The target was a RelE/ParE family toxin from a type II toxin-antitoxin system of Aquibium. Its site centred on a loop, flanked by a helix and strands bearing acidic and basic side chains.

Target sequence: MKIRLTRAASDEIQDIYGYLAIQLPSARAGFEERLLQVLRDIRDFPETGRATDKASVRIRNTRPYPYLIYFRTSASEVVVVRVLHGARDPKLCPPDLASRYP

The binder was an antibody Fv, with heavy (HC) and light (LC) chains each numbered sequentially. Residues without a chain label belong to the target.

Starting design: VH: EVQLQQSGAELVKPGASVKLSCTASGFTFTNSFVHWVKQRPEQGLEWIGRIQPASGDTKYDPKFQGKATITADTSSNSAYLQLSSLTSEDTAVYYCSRGDYSPDRHYWGQGTLVTVSA VL: DIQMTQSPSSLSASLGGKVTITCKASQDIDDDLAWYQHKPGKGPRLLIHYADFLQPGIPSRFSGSGSGRDYSFSISNLEPEDIATYYCLQQNGGFTFGGGTKLEIK

Structure prediction before any mutation:
Amino acid sequence: MKIRLTRAASDEIQDIYGYLAIQLPSARAGFEERLLQVLRDIRDFPETGRATDKASVRIRNTRPYPYLIYFRTSASEVVVVRVLHGARDPKLCPPDLASRYP
Amino acid sequence: EVQLQQSGAELVKPGASVKLSCTASGFTFTNSFVHWVKQRPEQGLEWIGRIQPASGDTKYDPKFQGKATITADTSSNSAYLQLSSLTSEDTAVYYCSRGDYSPDRHYWGQGTLVTVSA
Amino acid sequence: DIQMTQSPSSLSASLGGKVTITCKASQDIDDDLAWYQHKPGKGPRLLIHYADFLQPGIPSRFSGSGSGRDYSFSISNLEPEDIATYYCLQQNGGFTFGGGTKLEIK
């Protein structure tokens, strides 16, 4: 299955890279590697992750990093719709993890 | 009504091959993943692999590469598991399962017993 | 490869009681762990996904918890229909079942 990012998700990833490059440079390369691993897992197994109220939208985390990947699946592709800091979702992003990467 | 109907029990000789089928009714495979799972008595469940019927894309557990071949035919709403070079270790019940993006669309077939005996 | 260690391999409990089953992963699996019920002659039945998300139609006496590498599954108010073998399944990097737990009711 093909995987695609929305413009919002792509911009959010770039914002995270920029933040880490300046504020936590030792985490930048590790996060990039982890993100690519999770995106490959989503492409290959898009029925995994946590279900949401929206029938086709699921969430994967990027632990040890606090970012959540929101994606939906259609017959032809997987679309990553958002990549957000998980501070507002304490079930998926515990507060101590969220505070480590503000 | 959603169901996965599996083919009947097989009695086969070592060294032979067998092809098991899994047919969906009440839904189409084109938006689904079909998984195959092995269950030997006393040894629990093992994931074999899965196929996306729309693309033909497959993934296998490394233990089953070379042993198992998963295919699908969207026109008949069917998926297949072929097991080659059968040994006594292949004696098991084999399940097909439908994965879906909605959590309420997980279904399992009734299982197919394969017995490998000289 | 992610390995799953499920404990205990069997247990016996009284009607109306509570049991707890554990699974430990060889690495962090990002809470992507399911719990299945398997009865002879039937296909497995998904009870819980993503550690604690109860499937529609599953009674609330079934529950799951845990994170990282350590996960637990509990059944309270045991009923005769709960006689089964229970499995965890990690879904974070491929799919790997735990060894199973055979539940008997005495």

All structures and effects came from computation, not experiment. At the start, HC Phe33, HC Trp47 and LC Phe95 covered the loop from Phe45 to Thr48, while LC Tyr50 lay against Gly49 and Arg50. Salt bridges included HC Lys59 to Asp44 and LC Asp30 to Arg34. This design was the first baseline.

Next to the baseline, HC Ser102→Ile/LC Gly94→Arg was predicted to bind about equally well. HC Ser102 had grazed Arg58, whereas isoleucine rested on Ala55. LC Arg94 leaned on Phe45, which glycine had hardly reached. The added packing brought no evident net benefit, and neither replacement was kept.

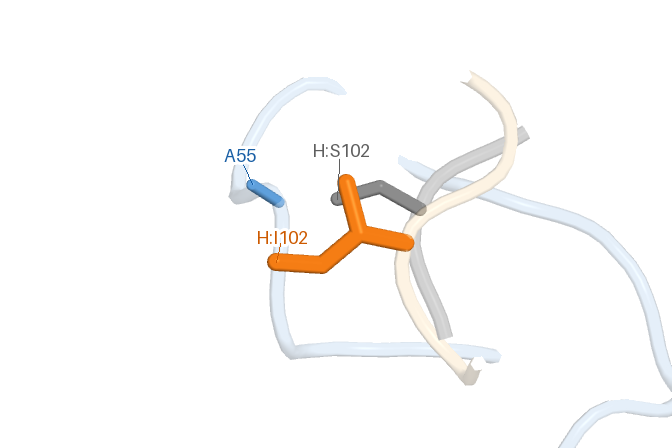
HC Ser102→Ile beside target Ala55, with the old side chain gray, the new one orange and the target blue. Dashes in these pictures mark polar contacts in a single prediction; the text goes by what most predictions agree on, which may be fewer bonds.

LC Gln91→Glu/LC Asn92→Glu: predicted binding deteriorated. LC Gln91 had packed against Thr48, and LC Asn92 had hydrogen-bonded to Arg60. The mutant could not be placed reliably and was dropped. Partly burying adjacent carboxylates may have cost more than attraction to Arg60 could repay.

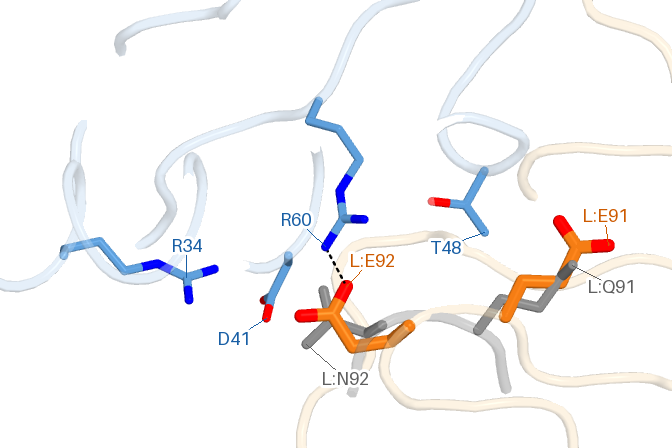
LC Gln91→Glu/LC Asn92→Glu with target Arg34, Asp41, Thr48 and Arg60.

The computed affinity conferred by HC Asn31→Arg/LC Asp30→Ser roughly equalled that of the baseline. HC position 31 only brushed Ala75 with either side chain. LC Ser30 exchanged the Arg34 salt bridge for a hydrogen bond and bonded to Asn61 through its own backbone, which perhaps compensated for the missing charge. The baseline stayed.

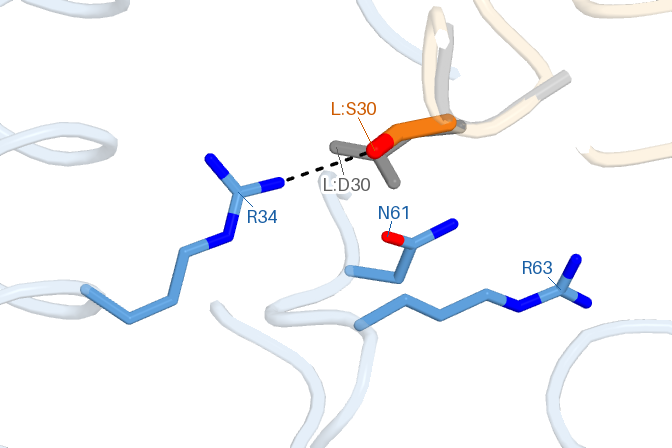
LC Asp30→Ser with target Arg34, Asn61 and Arg63.

The modelled affinity of HC Asp100→Asn/LC Tyr50→Gly came out behind the baseline, and the pair was discarded. HC Asp100 had made only glancing contacts, but LC Tyr50 had covered Gly49, Arg50 and Leu92 and hydrogen-bonded to Asn61. Losing that ring seemed the likelier cause, although no dependable pose emerged.

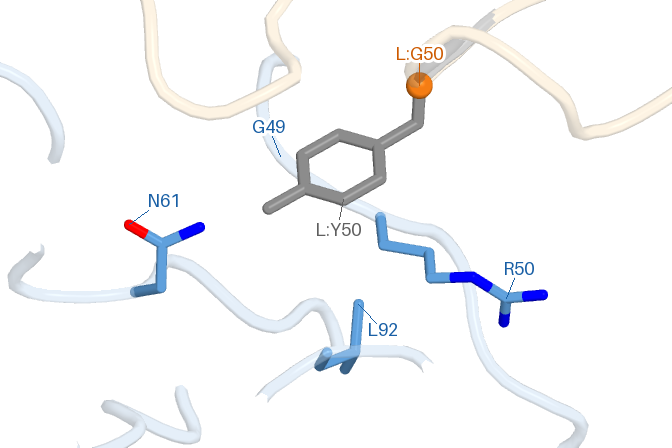
LC Tyr50→Gly laid onto the earlier pose, with target Gly49, Arg50, Asn61 and Leu92.

In the HC His106→Tyr/LC Gly93→Lys mutant, predicted binding was stronger than in the baseline. Where glycine had made no lasting contact, LC Lys93 formed a salt bridge with Asp41 on the helix. LC His49 also gained packing against Arg50. HC position 106 had no stable partner before or after, so the new charge pair was the more plausible explanation. Both replacements entered the baseline.

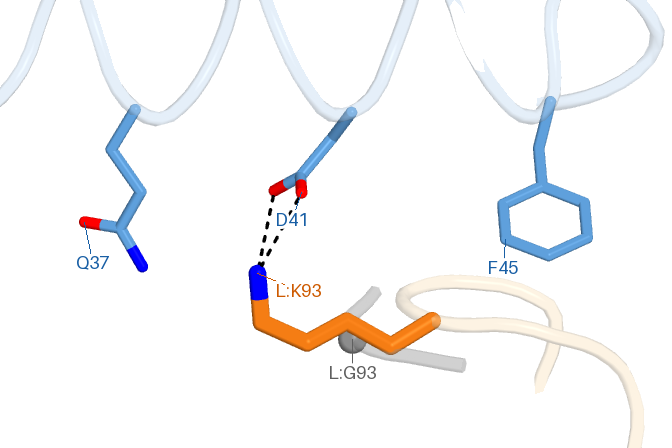
LC Gly93→Lys with target Gln37, Asp41 and Phe45.

Next to this baseline, HC Arg50→Tyr/HC Ala54→Arg was predicted to bind better. HC Tyr50 gave up the arginine's salt bridge to Glu47 but kept the hydrogen bond to the Asp44 backbone and added packing on Phe45, plausibly a good match of aromatic rings. HC position 54 stayed against Ala75. Nearby, the HC Asp100 backbone bonded to Glu47, and the Arg60 salt bridge moved from LC Asp32 to LC Asp30. Both replacements were carried forward.

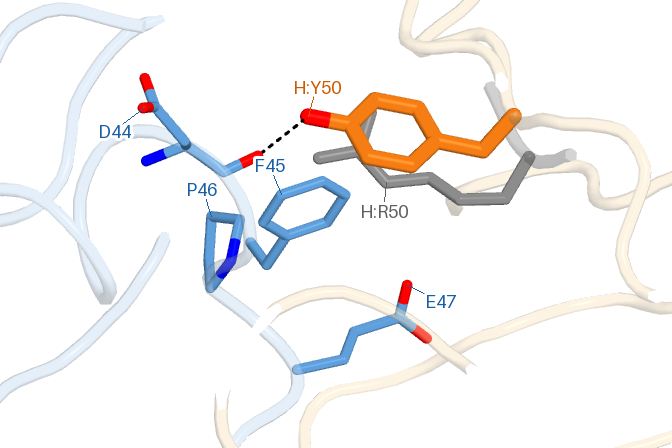
HC Arg50→Tyr with target Asp44, Phe45, Pro46 and Glu47.

The expected affinity of HC Arg54→Tyr/LC Lys93→Trp trailed the baseline by a wide margin. HC Tyr54 extended its reach from Ala75 to Ser76, and LC Trp93 spread from Asp41 onto Asp44 and Phe45. However, the pose shifted and HC Asp100 lost its backbone bonds to Glu47 and Arg58. The bulky rings may have unseated the antibody, and neither was retained.

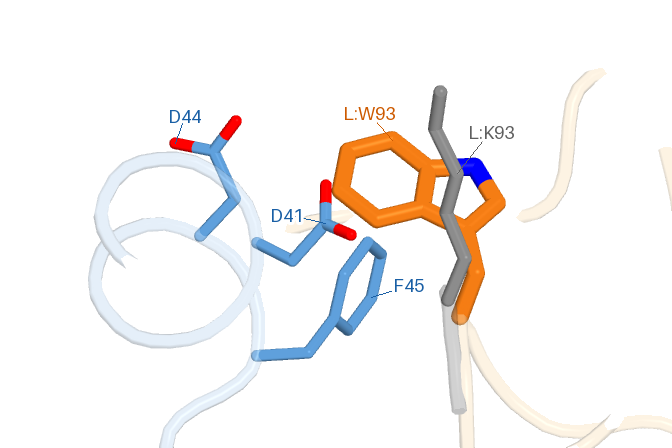
LC Lys93→Trp with target Asp41, Asp44 and Phe45.

HC Ser55→Ile/LC Phe53→Asp: computed binding improved over the baseline. HC Ser55 had scarcely touched Ala75, while isoleucine settled against Met1 and Ser76. LC Phe53 had merely rested on Arg50 and Lys91, and aspartate formed salt bridges with both. Fuller packing and complementary charge could each have helped, despite the loss of the bridge from LC Asp30 to Arg60. This mutant became the baseline.

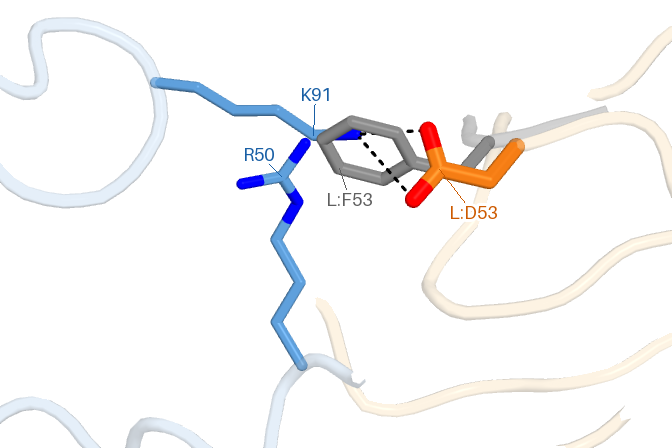
LC Phe53→Asp with target Arg50 and Lys91.

The predicted affinity of HC Ser102→Glu/LC Tyr50→Leu came out far behind the baseline. LC Tyr50 had spanned Gly49, Arg50, Lys91 and Leu92, but leucine reached only Arg50, suggesting that this patch needed a broad ring. HC Glu102 found no steady partner, and the HC Asp100 backbone let go of Arg58. The mutant was dropped.

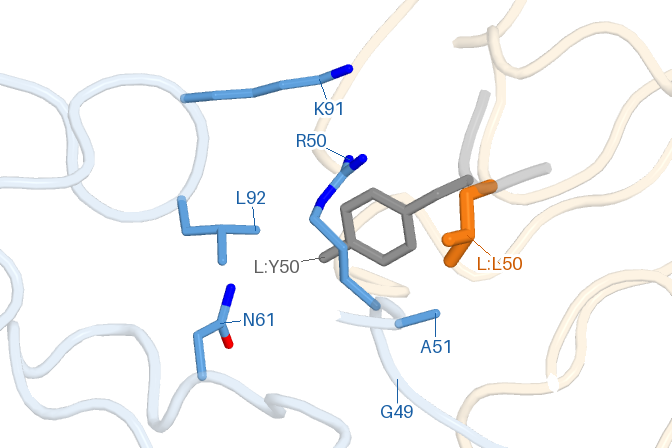
LC Tyr50→Leu with target residues including Gly49, Arg50, Lys91 and Leu92.

In the HC Tyr50→Arg/LC Lys93→Gly mutant, modelled binding was much weaker than in the baseline. HC Arg50 still bonded to the Asp44 backbone but did not pack on Phe45, and LC Gly93 surrendered the Asp41 salt bridge. This double reversion supported the earlier replacements without separating their contributions, and both stayed in place.

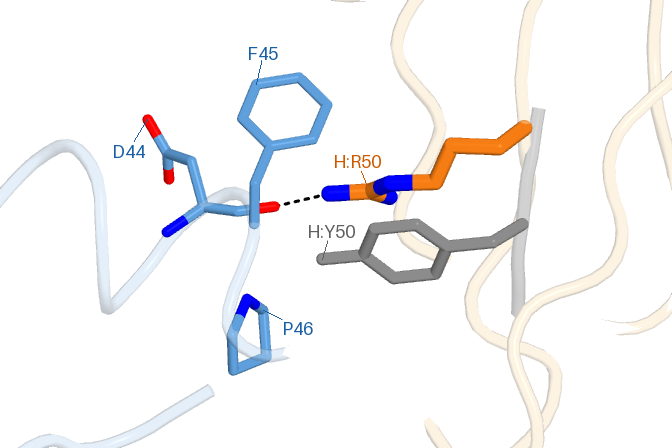
HC Tyr50→Arg with target Asp44, Phe45 and Pro46.

Next to the baseline, LC Tyr50→Ile/LC Phe95→Leu was expected to bind far worse. It removed one ring from the patch around target Arg50 and another from Phe45 and Glu47. Smaller aliphatic side chains probably covered these surfaces poorly, but there was no trustworthy pose to check. Neither was kept.

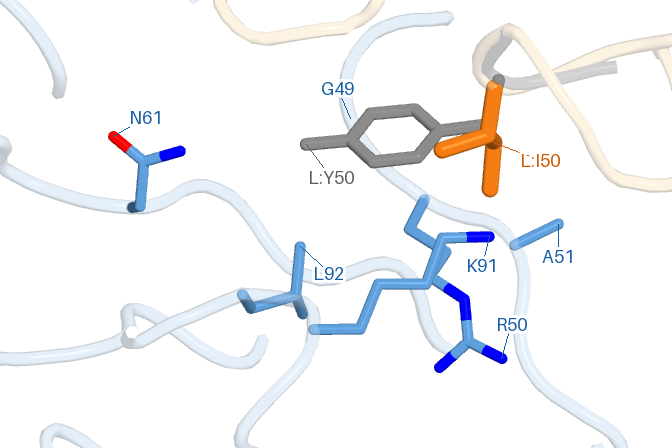
LC Tyr50→Ile laid onto the earlier pose, near target Gly49, Arg50, Lys91 and Leu92.

The computed affinity conferred by LC Asp32→Pro/LC Asp53→Lys fell far short of the baseline. LC Asp32 had hydrogen-bonded to Thr48 and the Gly49 backbone, whereas proline only lay against Gly49. LC Lys53 lost the bridges to Arg50 and Lys91, presumably repelled by them. The pair was set aside.

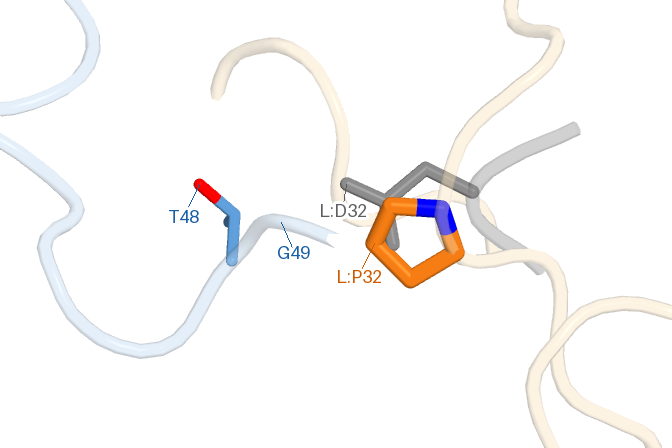
LC Asp32→Pro with target Thr48 and Gly49.

Set against the baseline, HC Lys59→Ser/HC Ser102→Asp came out far behind in predicted affinity. HC Lys59 had lain along Asp44 and Phe45 and paired with the acid, while the short serine only skimmed Phe45. HC Asp102, like glutamate before it, held no contact. The lost bridge, the added acid or both may have been responsible, and the baseline stood.

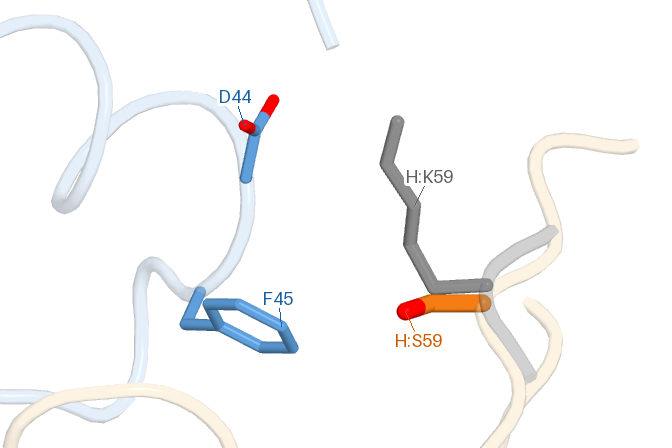
HC Lys59→Ser with target Asp44 and Phe45.

In the HC Ile55→Pro/LC Asn92→Val mutant, modelled binding was weaker than in the baseline. HC Pro55 left Met1 and Ser76 and barely reached Ala75. LC Val92, with no polar side chain, lost the asparagine's side-chain bond to Arg60, and the backbone bond went too. Either loss could have explained the decline, and neither replacement was adopted.

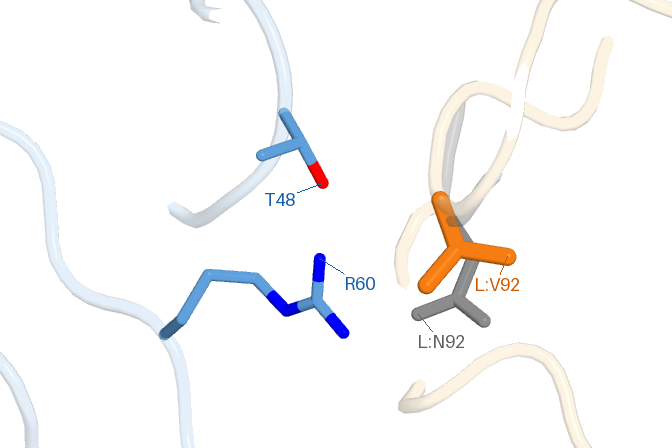
LC Asn92→Val with target Thr48 and Arg60.

Next to the baseline, HC Lys59→Thr/HC Tyr101→Phe was predicted to bind worse. HC Thr59 still met Phe45 but could not form the Asp44 salt bridge. HC Phe101 packed along Thr73 to Ala75, its backbone bonding to Ser56 instead of Arg58. These new contacts apparently did not cover the losses, and the mutant was discarded.

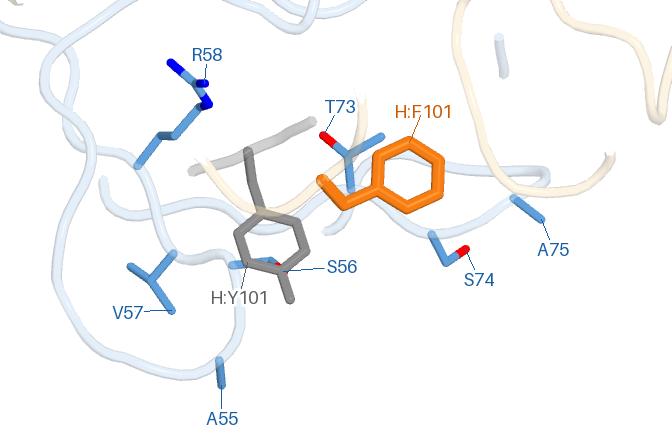
HC Tyr101→Phe with target residues including Ser56, Arg58, Thr73 and Ala75.

LC Asp30→Arg/LC Lys93→Leu: computed binding deteriorated sharply. LC Arg30 put a positive charge beside Arg34, the aspartate's former partner, while LC Leu93 traded the Asp41 bridge for contact with Phe45. Since serine had been tolerated at LC position 30, repulsion seemed a likelier problem there than loss of the acid. The baseline was unchanged.

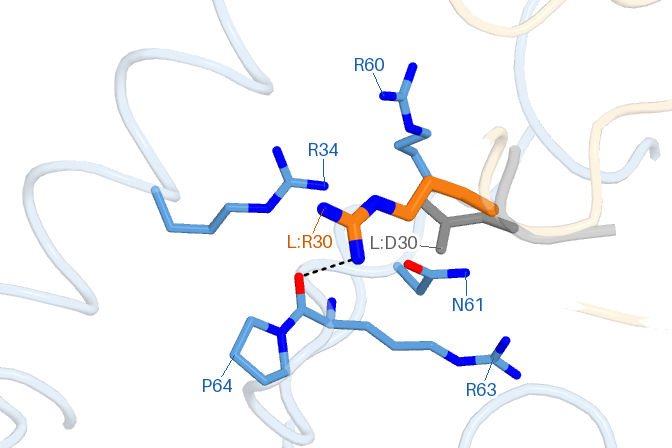
LC Asp30→Arg with target residues including Arg34, Arg60 and Arg63.

The best design carried HC Arg50→Tyr/HC Ala54→Arg/HC Ser55→Ile/HC His106→Tyr and LC Phe53→Asp/LC Gly93→Lys. It was predicted to bind far better than the start, with moderate confidence in the modelled interface.

Final design: VH: EVQLQQSGAELVKPGASVKLSCTASGFTFTNSFVHWVKQRPEQGLEWIGYIQPRIGDTKYDPKFQGKATITADTSSNSAYLQLSSLTSEDTAVYYCSRGDYSPDRYYWGQGTLVTVSA VL: DIQMTQSPSSLSASLGGKVTITCKASQDIDDDLAWYQHKPGKGPRLLIHYADDLQPGIPSRFSGSGSGRDYSFSISNLEPEDIATYYCLQQNKGFTFGGGTKLEIK

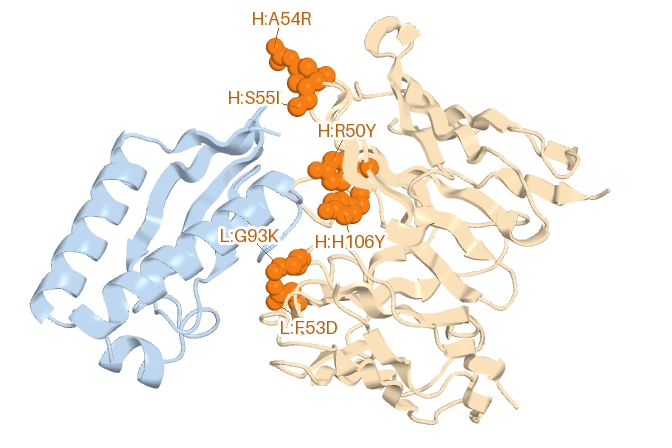
The final complex, with the target pale blue, the binder pale orange and side chains differing from the start as orange spheres.

Overall, the predictions favored aromatic cover over the central loop: HC Tyr50 and LC Phe95 at Phe45, alongside the unvaried HC Phe33 and HC Trp47, and LC Tyr50 across Gly49 and Arg50. Around it they favored matched charges, with lysines at HC 59 and LC 93 facing Asp44 and Asp41, and aspartate at LC 53 facing Arg50 and Lys91. Hydrogen-bonding side chains suited LC 30, LC 32 and LC 92, and isoleucine suited HC 55 beside Met1. Because replacements came in pairs, each single-position preference remained an inference.

The predictions argued against shrinking the central rings, shortening HC Lys59, and placing positive charge at LC 30 or LC 53. Acids at HC 102, LC 91 or LC 92, prolines at HC 55 or LC 32, and hydrophobic bulk at LC 93 also appeared only in poorer mutants. Extra contact alone was not enough: the favored designs added packing while matching the charges around the loop.